# Designing a minibinder against a DUF3892 protein

The surface covered by the binder was made mostly of strands and loops. It presented a pair of phenylalanines on one loop, a tryptophan on a strand, and scattered basic and acidic side chains. It belonged to a DUF3892 domain-containing protein from Rhodobacterales, possibly represented here by a single domain.

Target sequence: MAAPAQVTWVKTDPSGAEILKLGGTRRSFFSKSSWELSAREAIALVEQDEWRFYVEVDEKKGWLEVLEQPDGTRKFSNQGPIQILT

Starting binder: DEYEEYIRLARRMNPTERTILIIAQITMYIADDISEYLFRQRSELRREDGPEARRALRAIERLERIANTIERPAEKIFQFVVRRVKRRNQ

Predicted structure:
Amino acid sequence: MAAPAQVTWVKTDPSGAEILKLGGTRRSFFSKSSWELSAREAIALVEQDEWRFYVEVDEKKGWLEVLEQPDGTRKFSNQGPIQILT
Amino acid sequence: DEYEEYIRLARRMNPTERTILIIAQITMYIADDISEYLFRQRSELRREDGPEARRALRAIERLERIANTIERPAEKIFQFVVRRVKRRNQ
Repeated sequence: MAAPAQVTWVKTDPSGAEILKLGGTRRSFFSKSSWELSAREAIALVEQDEWRFYVEVDEKKGWLEVLEQPDGTRKFSNQGPIQILT
Repeated sequence: DEYEEYIRLARRMNPTERTILIIAQITMYIADDISEYLFRQRSELRREDGPEARRALRAIERLERIANTIERPAEKIFQFVVRRVKRRNQ
């Protein structure tokens, strides 16, 4: 079962079309721990079923989605819940 | 180290406290699994039109909020037990 990690910020390229880095908090035994990952690292964790990422506003969770592009590369969708951070 | 503190506290928990922590942790993970599933199903349905699709979207949204709401009390119970054990062991 992949561990949920809250995304609280993202860093995009200058155009805003591609997410390059993300960070946030993750629940630990005593408190929330901070984390920071490149998009490549975060996608790998999702694909390995180790982590899953969400944003949360007003008790609504939006879960990030990894998309496969036509050239076979992967990226986080920049549509949907991630938009509240950009 | 957080792992070492976890081991130290776990040794001082009674069986009831351990059981409560396990149930709360499982509840949080199950609630998040349900929340993610429902969120993805709602995202697929948003592209459809019609009164049947709109009713389904509203029902899914309601269930999604319930799952997200259940997660919060479970986290509070988890933290309450941790704080109680910490205070007892000061």

All structures and binding outcomes below came from computational prediction, not from experiment.

The binder had 90 residues and three helices. Helix 1 lay against target F29 and F30, helix 2 crossed R52 and W63, and helix 3 ran past R27, E59 and K61. Each trial made one or two swaps in the template, meaning the best design up to that point. Swapped positions always belong to the binder.

## Trial 1: E36Y

E36, in helix 2, formed a salt bridge with target R52 and rested against W63. With tyrosine there, predicted affinity rose, and the variant became the template.

Y36 lay against both target residues, the pose shifted, and binder D32 picked up a salt bridge to R52. An aromatic ring probably suited the broad faces of arginine and tryptophan, while D32 supplied the countercharge.

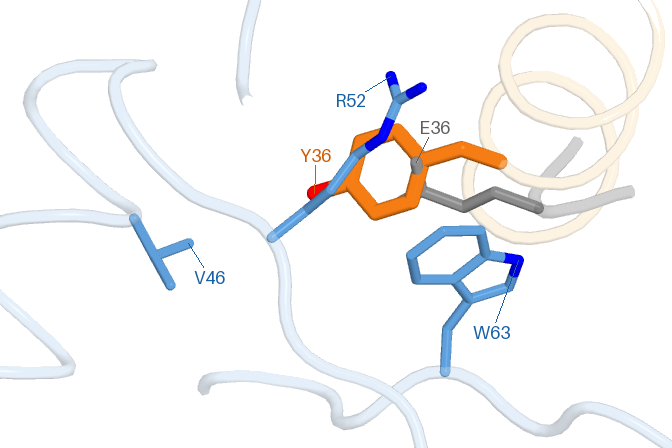
E36Y beside target V46, R52 and W63, with the old side chain gray, the new one orange and target residues blue. Only one of the repeated predictions is pictured each time, with dashes for its possible hydrogen bonds; the text goes by what most predictions agree on, which may be fewer bonds.

## Trial 2: E2D

E2, in helix 1, hydrogen-bonded to target S28 and S31. Shortening it to aspartate left predicted affinity about level, so the template stayed.

D2 kept both bonds, suggesting that either acid could reach the serines.

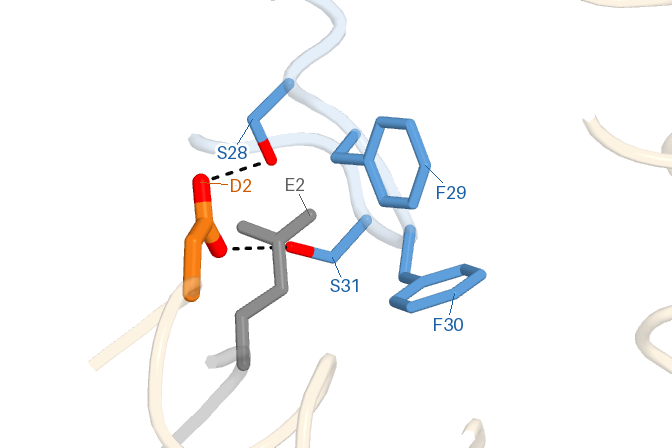
E2D with target S28, F29, F30 and S31.

## Trial 3: Y6F/S35A

Y6, in helix 1, leaned on target F29 and F30, while S35, in helix 2, hydrogen-bonded to W63. The pair of swaps gave a predicted loss and was dropped.

The variant could not be placed reliably on the target. Each swap removed a hydroxyl, and S35's bond to W63 was a plausible casualty, but neither was tested alone.

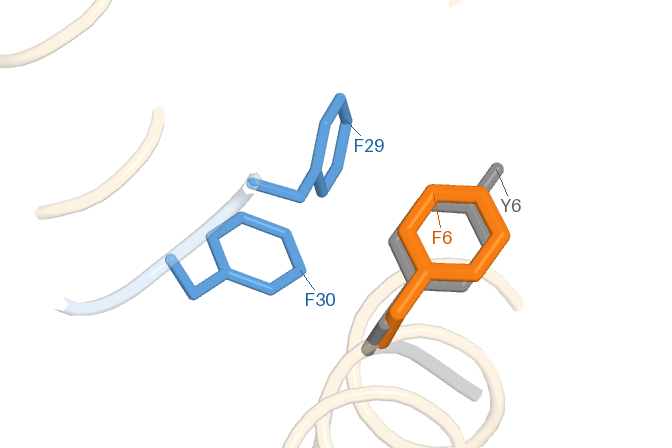
Y6F near target F29 and F30, with the variant overlaid on the template's pose.

## Trial 4: L9E

L9, in helix 1, touched target F30. Glutamate made no appreciable predicted difference and was not kept.

E9 still met the ring, presumably through its methylene groups. Binder E2 lost its serine bonds, while K86 gained contact with F30.

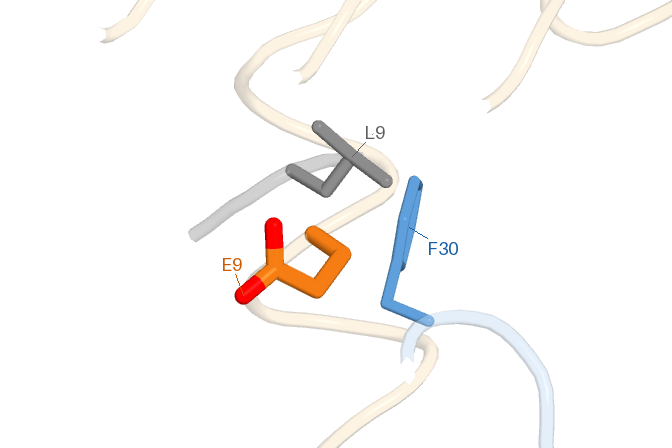
L9E beside target F30, with the old binder overlaid on the new pose.

## Trial 5: E2Y/D33M

E2 bonded to target S28 and S31, and D33, in helix 2, touched M1 and paired with R52. Together the swaps were computed to be neutral, and the template stood.

Y2 only grazed target S31, and M33 only brushed M1. The lost polar contacts seemed dispensable, perhaps because binder D32 also served R52.

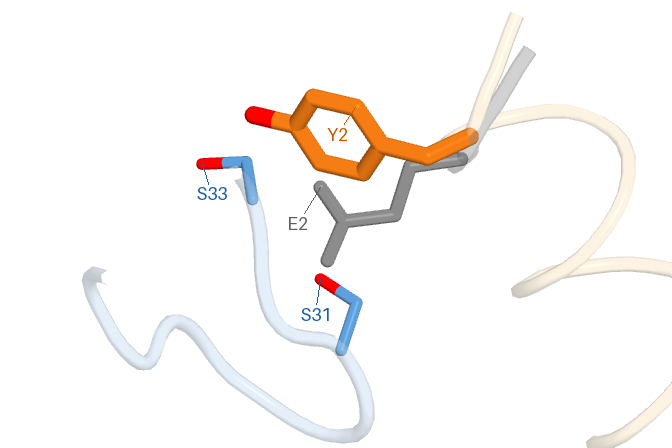
E2Y near target S31 and S33, with the old binder overlaid on the new pose.

## Trial 6: F39Y/E44R

In helix 2, F39 sat against target W63, L64 and E65, whereas E44 had no lasting contact. This combination was expected to hurt and was discarded.

No dependable binding pose emerged. Either the added hydroxyl or the charge reversal could have been responsible.

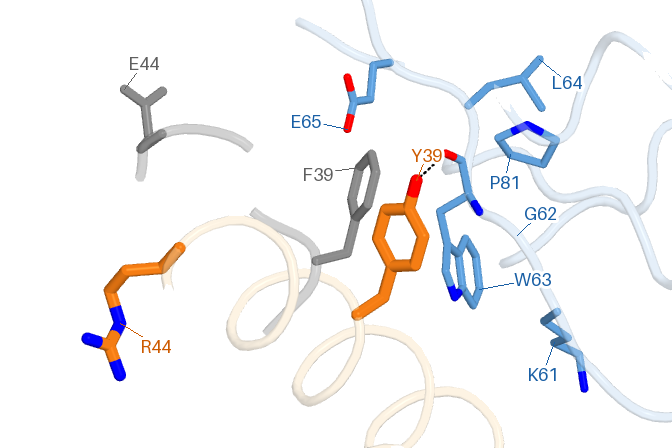
F39Y/E44R with target K61, G62, W63, L64, E65 and P81.

## Trial 7: Q79D

Q79, in helix 3, made only glancing contact with target R27. Aspartate produced a large predicted gain and entered the template.

D79 formed a salt bridge with R27, and neighboring binder F78 came against the same arginine. Turning a marginal neutral contact into a charge pair was the likely benefit.

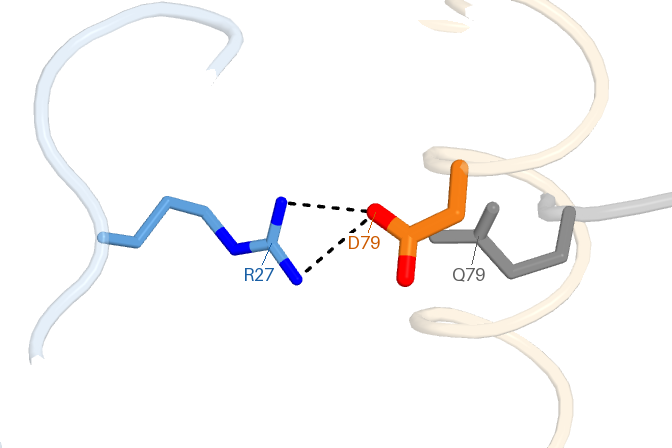
Q79D and target R27.

## Trial 8: E2D/R72K

E2 now bonded to target S28 and S33 and touched F29. R72, in helix 3, paired with target E59. The double swap was computed to be favorable, and both changes were carried forward.

D2 retained the S28 bond. K72 stayed against E59 but formed its salt bridge with target E56. E2D's earlier neutrality hinted that lysine mattered more, although that test used a different template.

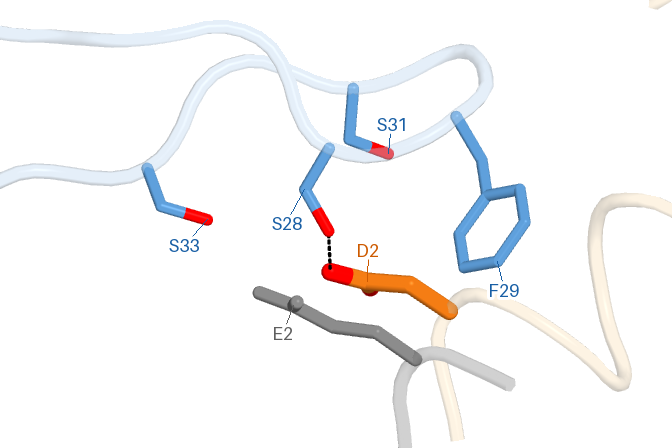
E2D among target S28, F29, S31 and S33.

## Trial 9: V82W

V82, in helix 3, contacted target F30. Predicted affinity fell with tryptophan, so valine remained.

W82 touched F30 and hydrogen-bonded to its backbone, but binder L9 and M13 lost that residue, and Y3 lost F29. The bulky ring probably disturbed the shared packing around this loop.

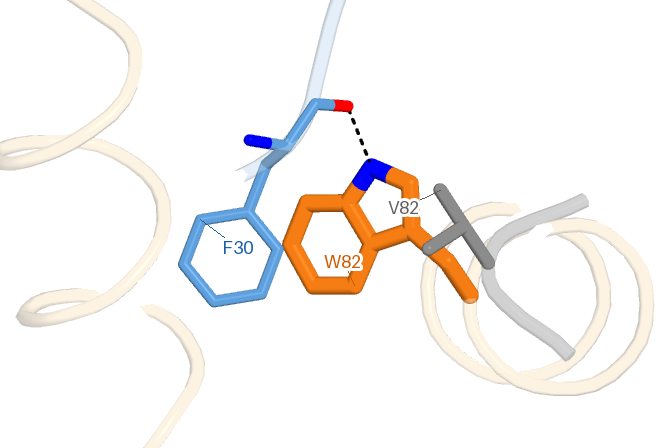
V82W against target F30.

## Trial 10: D33F/R46F

D33 touched target M1 and paired with R52, while R46, also in helix 2, paired with E65. Two phenylalanines were expected to reduce affinity and were rejected.

F33 kept only the M1 contact, and F46 found no regular partner. Losing two salt bridges may have been costly, though the one at position 33 had seemed expendable in trial 5.

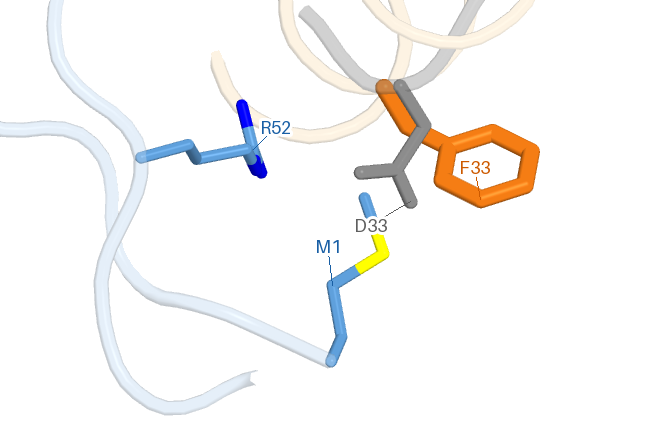
D33F near target M1 and R52.

## Trial 11: D2L/E75F

D2 hydrogen-bonded to target S28. E75, in helix 3, paired with R27 but also sat near the similarly charged E56. The swaps brought a large predicted loss and were set aside.

L2 merely skimmed target S28 and S31, and F75 rested on R27 without balancing its charge. Since position 2 had tolerated tyrosine, the missing salt bridge was the likelier, though unproven, cause.

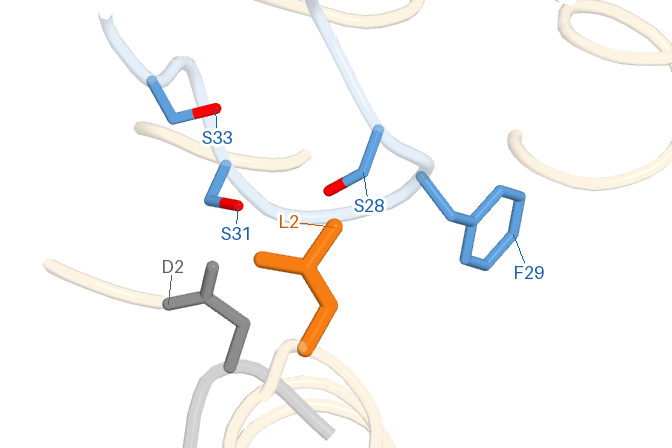
D2L with target S28, F29, S31 and S33.

## Trial 12: D79N/F80A

D79 paired with target R27, and its neighbor F80 had no persistent target contact. Predicted affinity fell sharply, leaving the template unchanged.

N79 offered R27 only a hydrogen bond, and A80 remained out of contact. A need for charge at position 79 would agree with trial 7, but removing F80 might also have loosened the binder's own structure.

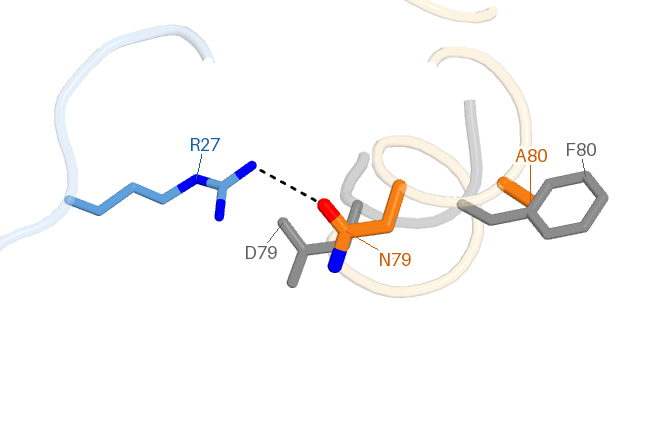
D79N/F80A with target R27.

## Trial 13: L21Y

L21, in helix 2, nestled against target F30. Tyrosine was computed to be strongly unfavorable and was not adopted.

Y21 kept that contact and hydrogen-bonded to the F29 backbone, but binder F78 lost touch with F30. As with V82W, a new bond apparently could not compensate for crowding.

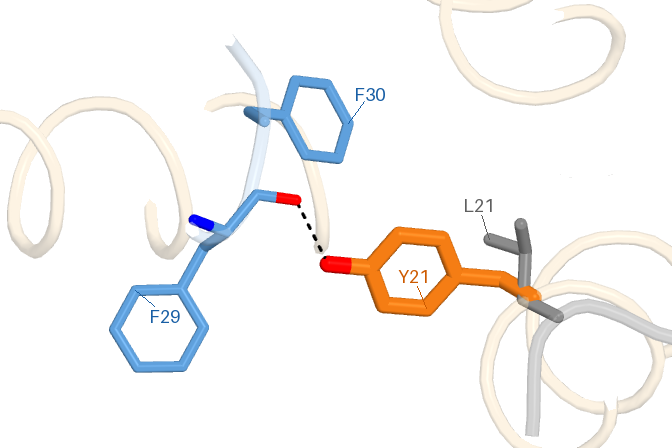
L21Y beside target F29 and F30.

## Trial 14: S35W

S35 hydrogen-bonded to target W63. Tryptophan was expected to reduce affinity greatly, and serine was retained.

The modelled complex had no trustworthy arrangement. The swap removed a hydroxyl, as S35A had, and probably added more bulk than the site could hold.

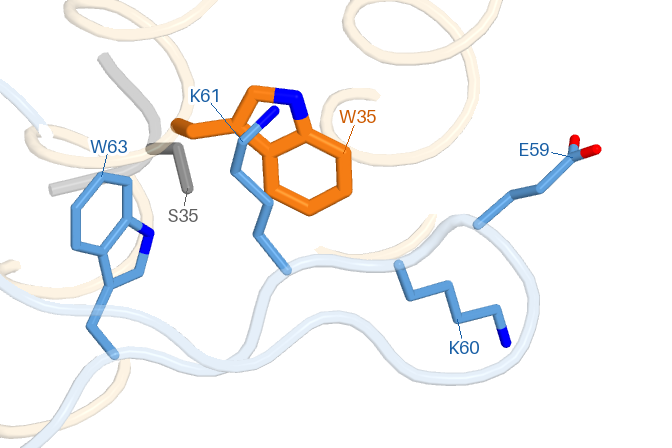
S35W near target E59, K60, K61 and W63.

## Trial 15: T69R

T69, in helix 3, did not consistently reach the target. Predicted affinity was essentially unchanged with arginine, so the template was kept.

R69 also found no partner, which probably explained the indifference.

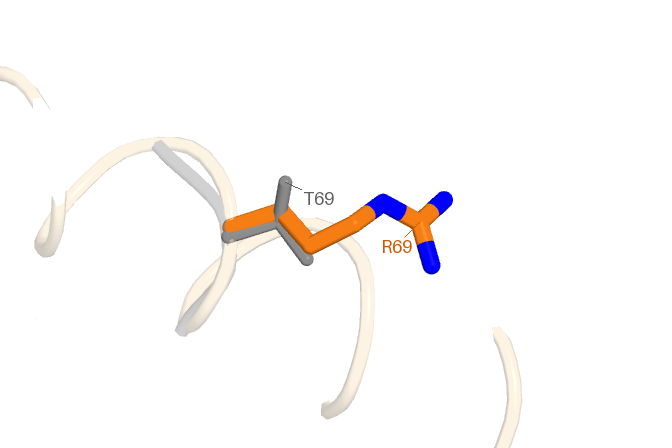
T69R, with no target residue near enough to draw.

## Trial 16: Y6F/Y36F

Y6 lay against target F29 and F30, and Y36 against R52 and W63. Removing both hydroxyls gave a large predicted loss, and the tyrosines stayed.

Both rings kept their partners, although binder Y3, M28 and F39 lost contacts elsewhere. The contacts did not clearly explain so large an effect. Y6F had also featured in trial 3, making it a suspect without isolating it.

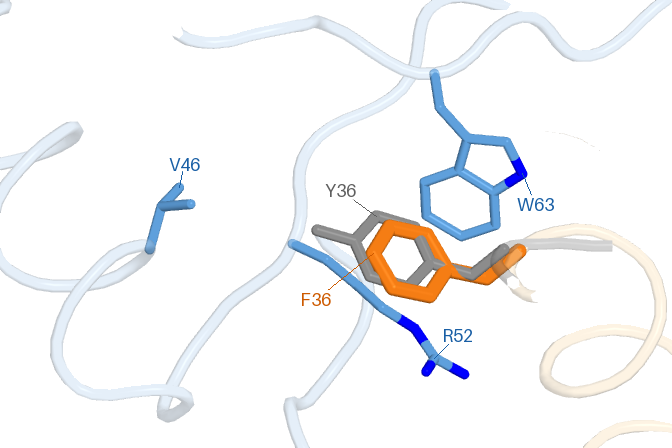
Y36F with target V46, R52 and W63.

## Trial 17: E64M/T69R

In helix 3, E64 lightly brushed target W63, and T69 had no regular partner. The pair was expected to enhance affinity and became the template.

M64 still only grazed W63, and R69 stayed out of contact. Binder N68 gained a hydrogen bond to the target E59 backbone, while R46 lost its salt bridge with E65. Because T69R alone had been neutral, the gain pointed to E64M or the combination, for reasons the contacts left unclear.

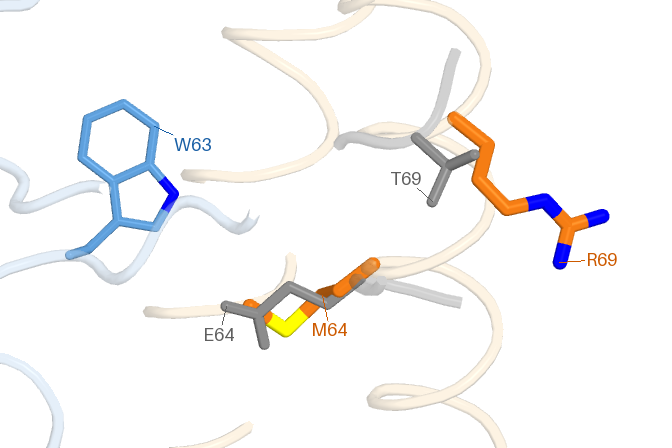
E64M/T69R with target W63.

## The resulting design

The best design carried E2D/E36Y/E64M/T69R/R72K/Q79D. Its predicted affinity was far above that of the starting binder, and its interface was modelled with confidence.

Final sequence: DDYEEYIRLARRMNPTERTILIIAQITMYIADDISYYLFRQRSELRREDGPEARRALRAIERLMRIANRIEKPAEKIFDFVVRRVKRRNQ

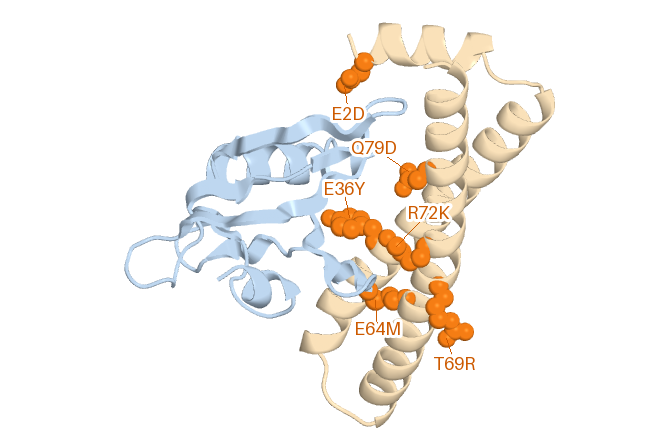
The final complex, with the target pale blue, the binder pale orange and side chains that differ from the start as orange spheres.

## What the predictions favored

At target R27, the predictions favored acidic partners, most clearly binder D79 and probably E75. At target R52 and W63, they favored tyrosine at binder position 36, with D32 supplying charge, a small hydrogen-bonding S35, and F39 alongside. Binder K72 suited target E56 and E59, and M64 was accommodated near W63, though both arrived in paired swaps.

Around target F29 and F30, the preferred arrangement was a shared hydrophobic cradle that included binder Y6, L21, F78 and V82. Positions 2, 9 and 69 appeared more forgiving.

The predictions argued against large aromatics at binder positions 21, 35 and 82, even where they added a hydrogen bond. With less certainty, they also discouraged neutralizing the acids facing R27 or stripping the hydroxyls from Y6, S35 and Y36.